# Fitting a nanobody to a lysine-rich site on a polymerase V subunit

A surface that mixes lysines with exposed hydrophobic residues poses an awkward problem: a binder has to cover the nonpolar parts while leaving the charges either paired or in water. The site here, on the autoproteolytic subunit of translesion error-prone DNA polymerase V from Pontibacter, is such a surface. Every structure and every effect on binding below comes from computer prediction, and none has been measured.

Target sequence: MILETVMRNINGTVFGKAYFPDMQDATEFALFGDKVACGFPSPAADYIEETINLNRHLIRNPSSTYFIKASGESMQEASIRDTDLLIVDKSIKVKNGYPIVCWLNGGFTIKTYRKEKDKVYLEPANPSYQKIELTEGMDFTFWGVVSYSIHNCLPSLP

Starting nanobody: QVQLVESGGGSVQAGGSLRLSCAASGYTSLIFEMGWFRQAPGKEREGVAALDLTTGETYYADSVKGRFTVSLDNAKNTVYLQMNSLKPEDTALYYCAAGVYYPDEELDPDEYDYWGQGTQVTVSA

A model of the two together, with the target as the first chain:
């Protein structure tokens, strides 16, 4: 059972909808080996060297992982397109330059985390916007590192 | 922006127990990790234990593993160090530290941003 939670920007518009992984699915798919290092194409059926379970491949720590289905233009500053599926993991150790989901001053947002000495900055994806120094009085909560962004290259499909 | 205050130090006989507390105040929502460090006279400061405030994951120096336990009381913004089976070698000034960044080495004091004043632990033979 997937539990949906609506996350909102500071202006009250929808940031995205959060979903949790269903780890009971053991479905595996063919993962083709790359045997074309010498330039010869491989017939797909003859070169299936292993299988992949997408949950195990994409999700390192299920209890700390959730998915966000992006809504509208809410994430443009993070170079994330409408309807992209984000995988967010609260257990990933944040490093400088990592994109994070956070609650900031009454709304969810995605920013790049940057530490300089004992000061913390949140950098927008759009270079025309200024970075924000986190100072006392700001309501900041870390909600995870964005580990994957999955873009549907066929956006007209249902 | 963060203040840390340790308490609970004191003198105890070998084999005894002590519980140290570290109360955090100020802009504590910035803190990702808290750690306990110690410094004996004439020695360098060394890592003892650390706690990831997001996941609850804990880290221990080999010399204290199995004897010391670090824990968190979120309601009080307080981290504890339960020290059991104390040895004279555990005698040191114990410091609480907080990081606004996850360290690459959880027990490396150079990766922590805020420090308390320290509390003395003395273990007699």
């Amino acid at each position: 059972m997937i539990l949906e939670t609506v996350m909102r920007n500071i202006n009250g518009t929808v940031f995205g909808k959060a979903y949790f992984p269903d780890m009971q699915d053991a479905t595996e798919f063919a993962l083709f080996g790359d045997k074309v290092a010498c330039g010869f194409p491989s017939p797909a059926a003859d070169y299936i060297e292993e299988t992949i379970n997408l949950n195990r491949h994409l999700i390192r720590n299920p209890s700390s992982t959730y998915f966000i289905k992006a809504s509208g233009e809410s994430m443009q500053e993070a170079s994330i397109r409408d309807t992209d599926l984000l995988i967010v993991d609260k257990s990933i150790k944040v490093k400088n330059g990592y994109p994070i989901v956070c609650w900031l001053n009454g709304g969810f947002t995605i920013k790049t985390y940057r530490k300089e000495k004992d000061k913390v900055y949140l950098e927008p994806a759009n270079p025309s916007y200024q970075k924000i120094e986190l100072t006392e009085g700001m309501d900041f909560t870390f909600w995870g590192v964005v580990s994957y962004s999955i873009h549907n290259c066929l956006p007209s499909l249902p | 922006q963060v203040q840390l205050v340790e308490s609970g130090g004191g003198s105890v006989q070998a084999g005894g127990s002590l519980r140290l507390s570290c109360a955090a105040s100020g802009y504590t929502s910035l803190i990702f990790e808290m750690g306990w460090f110690r410094q004996a006279p004439g020695k360098e400061r060394e890592g003892v234990a650390a706690l990831d405030l997001t996941t609850g994951e804990t880290y221990y120096a080999d010399s204290v593993k199995g004897r010391f336990t670090v824990s968190l009381d979120n309601a009080k913004n307080t981290v504890y160090l339960q020290m059991n089976s104390l040895k004279p070698e555990d005698t040191a000034l114990y410091y609480c530290a907080a990081g606004v960044y996850y360290p690459d080495e959880e027990l490396d004091p150079d990766e922590y941003d805020y420090w308390g004043q320290g509390t003395q632990v003395t273990v007699s033979a």

Numbering runs sequentially along each chain, without an antibody numbering scheme. Each step makes one replacement in the parent, meaning the best design so far.

## 1. Y27R

Y27R, in CDR1, is predicted to impair binding. The parent's Tyr27 lies against the target's Leu134, Thr135, Glu136 and Met138 and hydrogen bonds to the backbone of Thr135 and Met138. The arginine variant has no reliable pose, but a flexible, charged chain plausibly fits this loop less well than a phenol ring.

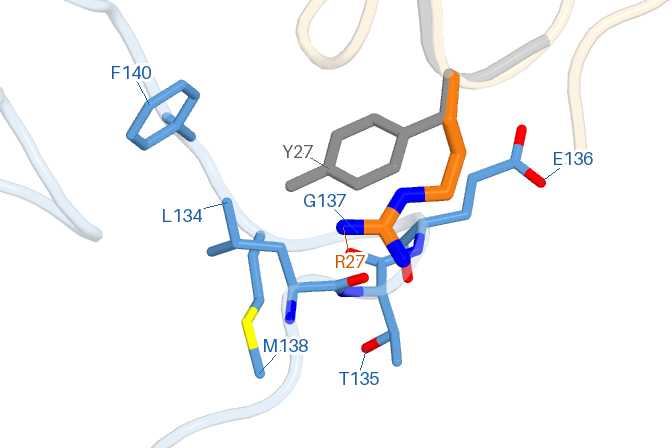
Y27R laid onto the parent's pose near target Leu134 to Met138 and Phe140, with the old side chain gray, the new one orange and target residues blue. These views use one predicted model apiece and draw its polar contacts as dashes; the text follows the consensus of the predictions, so the two can differ.

## 2. E106P

E106P, in CDR3, is computed to be neutral, and the parent stays. Glu106 only grazes the target's Lys93, so there may be little to lose, although the variant's placement is uncertain.

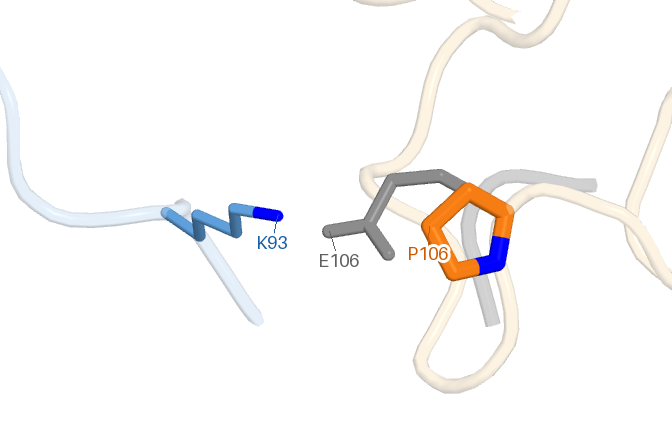
E106P beside target Lys93.

## 3. Y114N

The predicted effect of Y114N is negative. The binder's Tyr114, in CDR3, hardly reaches the target's Asp118, and the variant cannot be placed with confidence. So slight a contact does not explain the loss.

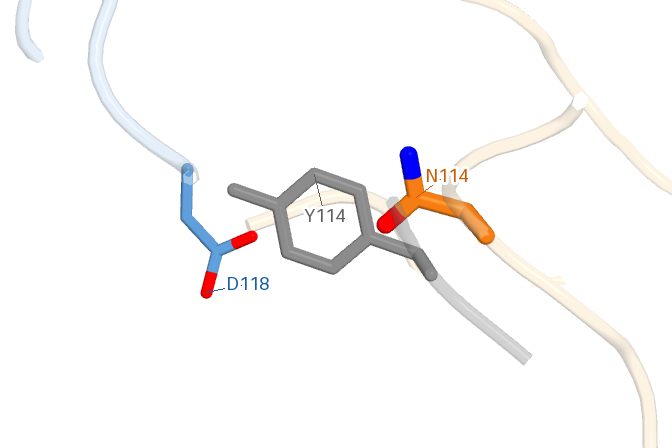
Y114N beside target Asp118.

## 4. F32Y

F32Y, in CDR1, is computed to be unfavorable. Phe32 sits against the target's Val94, Tyr113 and Phe142, a largely hydrophobic patch. No dependable pose emerges for tyrosine, but its added hydroxyl may be crowded there or lack a polar partner.

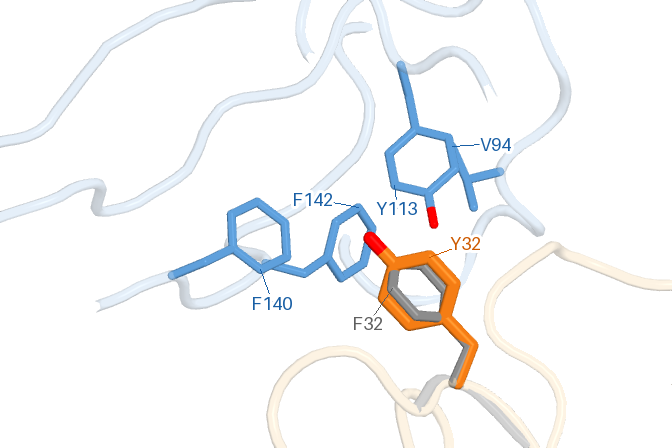
F32Y laid onto the parent's pose among target Val94, Tyr113, Phe140 and Phe142.

## 5. L30V

The L30V variant is expected to be a weaker binder. Leu30 of CDR1 rests on the target's Leu134. Valine is also nonpolar but shorter, so it may fail to span the gap; the modelled complex is too uncertain to confirm this.

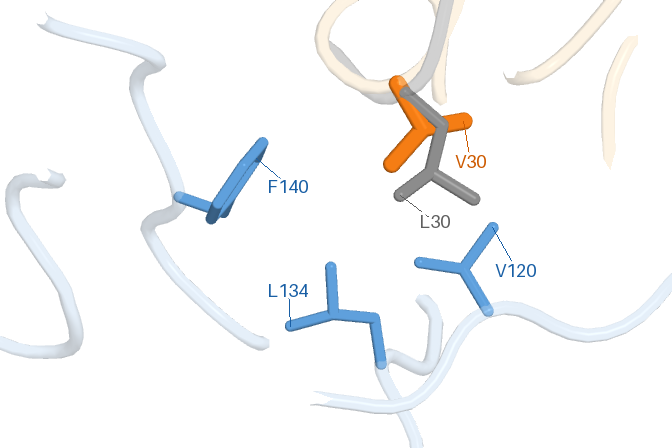
L30V near target Val120, Leu134 and Phe140.

## 6. D104Y

D104Y is predicted to impair binding. Asp104 in CDR3 forms a salt bridge with the target's Lys95, which neutral tyrosine cannot do. The missing charge is a likely cause, though the variant's pose is unresolved.

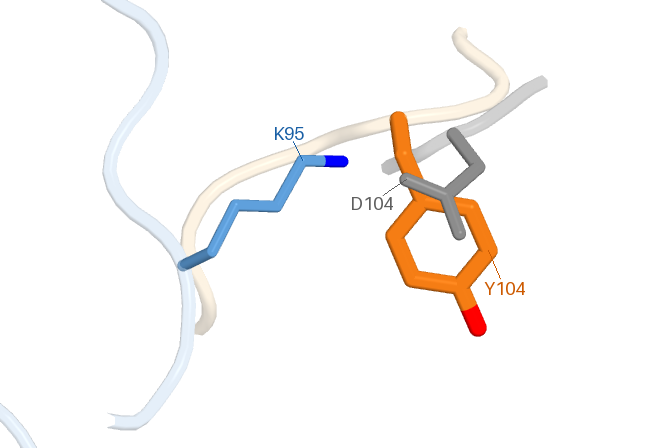
D104Y laid onto the parent's pose beside target Lys95.

## 7. Y101L

Y101L, in CDR3, is predicted to improve binding, and the variant becomes the parent. Tyr101 lies against the target's Lys95, Asn96 and Lys115 and hydrogen bonds to the Asn96 backbone. Leucine gives up that bond but keeps those neighbors and also reaches the target's Val94 and Tyr113.

Elsewhere, the backbone of binder Pro103 gains a hydrogen bond to target Lys95, and binder Tyr114 gains one to the backbone of target Asp118. A lysine has a hydrocarbon stem beneath its charge, and a compact aliphatic group may nestle between such stems better than a ring does.

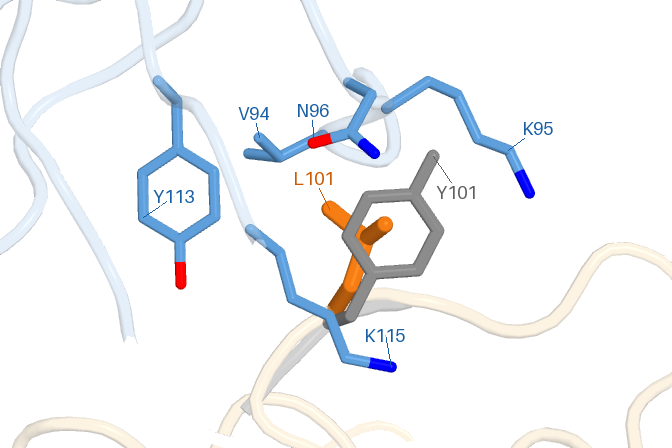
Y101L among target Val94, Lys95, Asn96, Tyr113 and Lys115.

## 8. Y27L

For Y27L the predicted effect is negative. Leucine's side chain cannot make the hydrogen bonds that Tyr27 forms with the backbone of target Thr135 and Met138. The new pose is unreliable, but with both arginine and leucine faring worse, the loop seems to favor a ring with a polar tip.

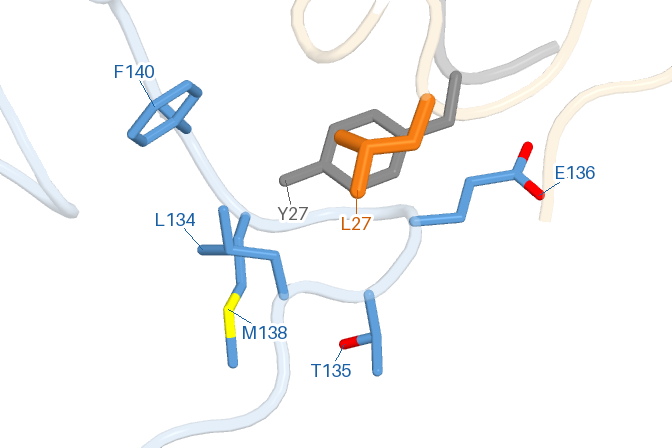
Y27L near target Leu134, Thr135, Glu136, Met138 and Phe140.

## 9. F32Y

F32Y, now on the Leu101 parent, is computed to be strongly unfavorable. Phe32 still meets the target's Val94, Tyr113 and Phe142, and again the variant has no trustworthy pose. Losses in both backgrounds suggest that this patch accommodates a hydroxyl poorly.

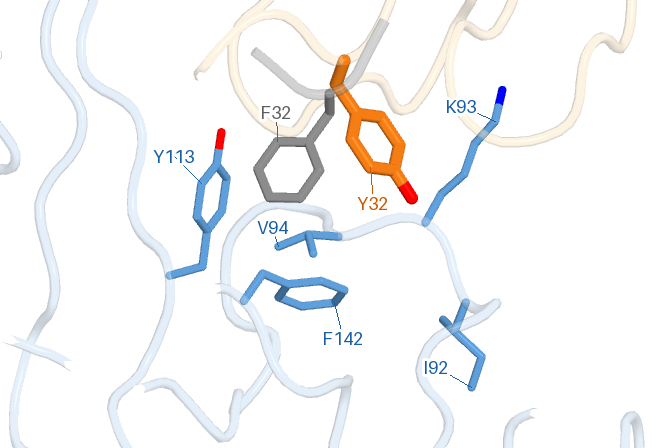
F32Y near target Ile92, Lys93, Val94, Tyr113 and Phe142.

## 10. Y114I

Y114I is expected to give a weaker binder. In this parent, Tyr114 hydrogen bonds to the backbone of target Asp118, which isoleucine's side chain cannot do; the variant's own contacts are uncertain. Asparagine fared worse even before that bond appeared, so the ring may also help support CDR3.

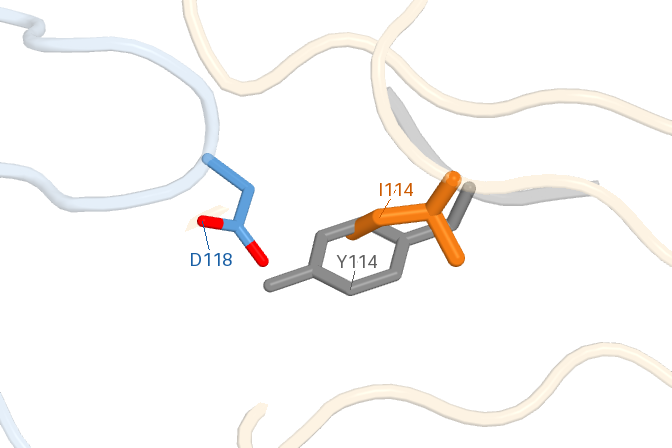
Y114I beside target Asp118.

## 11. T54V

T54V, in CDR2, is computed to be favorable and is carried forward. In the current parent, Thr54 only brushes the target's Lys90 and Phe142, whereas valine settles against both. The replacement trades a hydroxyl for a methyl at nearly constant size, which probably suits an aromatic ring and a lysine stem.

Binder Glu57 also gains a salt bridge with target Lys93, while binder Leu101 loses touch with target Asn96, so the benefit may not be purely local.

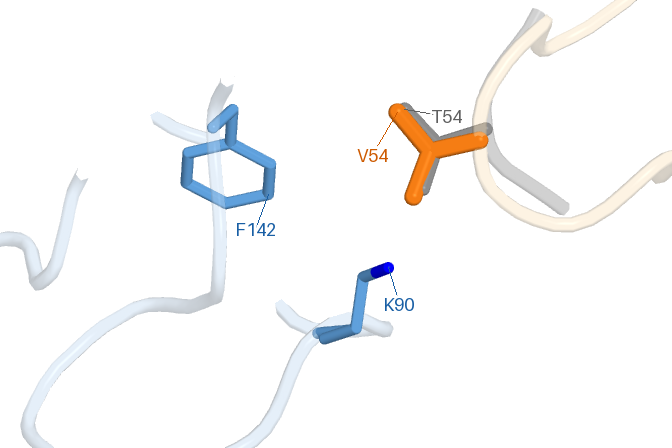
T54V beside target Lys90 and Phe142.

## 12. L101I

The L101I variant is expected to be a stronger binder and takes over as the parent. Both isomers touch the target's Lys95, Tyr113 and Lys115, but isoleucine contacts Asn96 and lets go of Val94. That exchange does not clearly explain the gain. Branching closer to the backbone may fit the space better or steady the loop.

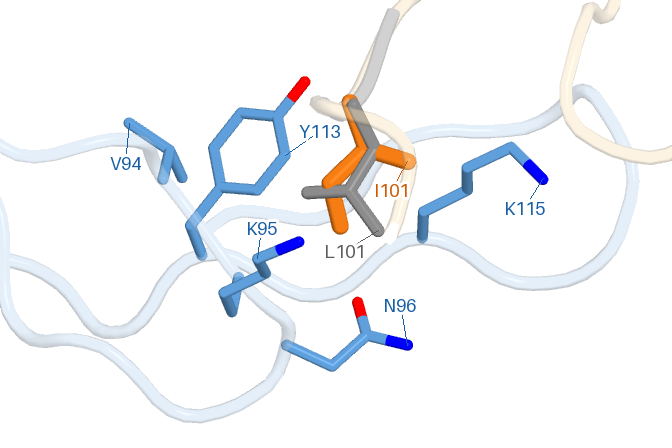
L101I among target Val94, Lys95, Asn96, Tyr113 and Lys115.

## 13. Y27L

On the parent carrying Val54 and Ile101, Y27L is predicted to impair binding severely. Leucine still lies against the target's Leu134, Thr135 and Glu136, but contact with Met138 disappears, along with the hydrogen bonds to the Thr135 and Met138 backbone. Nonpolar bulk alone appears to be a poor substitute for tyrosine's reach and hydroxyl.

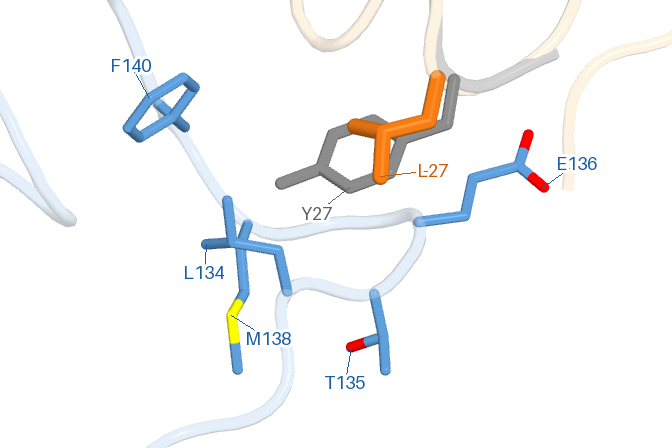
Y27L near target Leu134, Thr135, Glu136, Met138 and Phe140.

## 14. Y102G

Y102G, in CDR3, is computed to be unfavorable. Tyr102 covers the target's Lys93 and Val94 while its backbone hydrogen bonds to Lys95. Glycine keeps that bond and adds a backbone-to-backbone bond with Val94, but offers no side chain for packing.

Binder Glu33 gains a salt bridge with Lys93. However, the binder's Tyr27 loses target Met138, its Ser29 loses a bond to the target's Phe140 backbone, and its Ile101 loses target Tyr113. The ring may therefore help seat the whole nanobody.

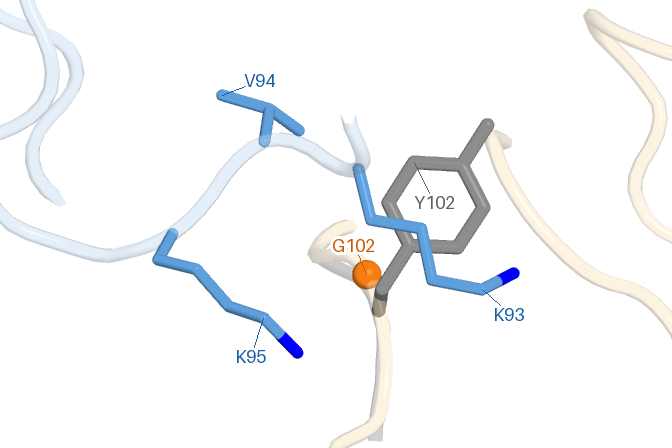
Y102G beside target Lys93, Val94 and Lys95.

## 15. V100I

V100I, in CDR3, leaves predicted binding essentially unchanged, so the parent keeps valine. Both residues make a backbone hydrogen bond to the target's Tyr113 and rest on its Lys115 and Val120. Isoleucine also reaches Asp118, but extra hydrocarbon beside an acidic residue probably offers little.

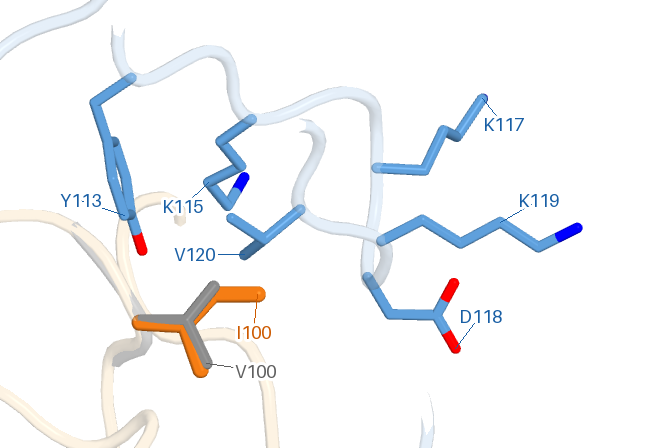
V100I near target Tyr113, Lys115, Asp118 and Val120.

## 16. D113Y

The predicted effect of D113Y is strongly negative. The binder's Asp113, in CDR3, lies against target Lys115 and forms a salt bridge with it. Tyrosine instead sits on the target's Lys117 and Asp118.

Binder Val100 gains contact with Asp118 and a backbone hydrogen bond to Lys115, and binder Glu33 pairs with target Lys93. Across the interface, Tyr27 loses the target's Leu134 and Met138, and Ser29 loses its bond to the Phe140 backbone. Swapping the charge pair for a bulky ring seems to shift the nanobody and loosen CDR1.

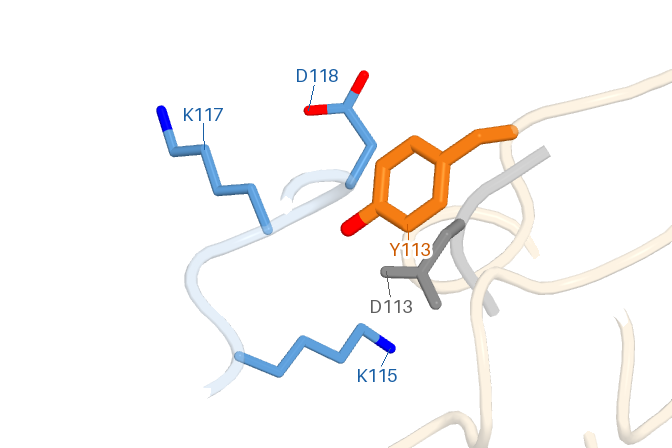
D113Y near target Lys115, Lys117 and Asp118.

## What the target wants from a binder

The best design comes from step 12 and differs from the start by T54V and Y101I. It is predicted to bind far better than the starting nanobody, with moderate confidence in the modelled interface.

Final nanobody: QVQLVESGGGSVQAGGSLRLSCAASGYTSLIFEMGWFRQAPGKEREGVAALDLVTGETYYADSVKGRFTVSLDNAKNTVYLQMNSLKPEDTALYYCAAGVIYPDEELDPDEYDYWGQGTQVTVSA

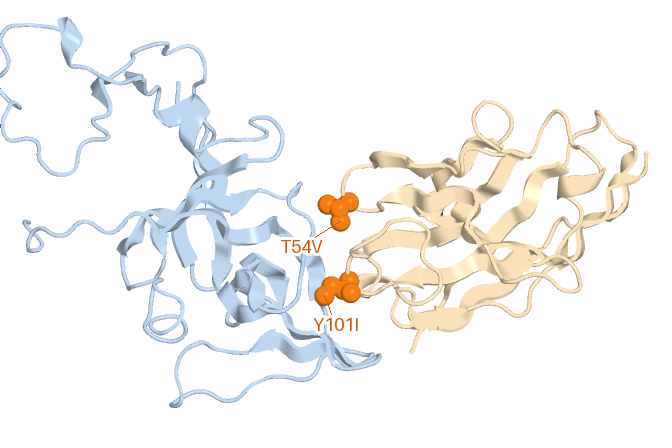
The whole final complex, with the target pale blue, the binder pale orange and the side chains changed from the start shown as orange spheres.

The predictions favor compact, branched nonpolar side chains where the binder meets lysine stems and aromatic rings: Val54 against target Lys90 and Phe142, and Ile101 between target Lys95, Tyr113 and Lys115. Either valine or isoleucine serves at binder position 100.

In CDR1, they favor Tyr27 for packing and hydrogen bonding along the target's Leu134 to Met138 loop, Leu30 for reaching target Leu134 and Phe140, and Phe32 for the hydrophobic patch around target Val94. In CDR3, they favor keeping the rings of Tyr102 and Tyr114, along with the acids Asp104 and Asp113, which pair with target Lys95 and Lys115. Binder Asp52 likewise pairs with target Lys93, though it is untested.

The changes to avoid, by these predictions, are adding a hydroxyl at binder position 32, shortening Leu30, removing the tyrosine rings at 27, 102 or 114, and trading a lysine-paired aspartate for tyrosine.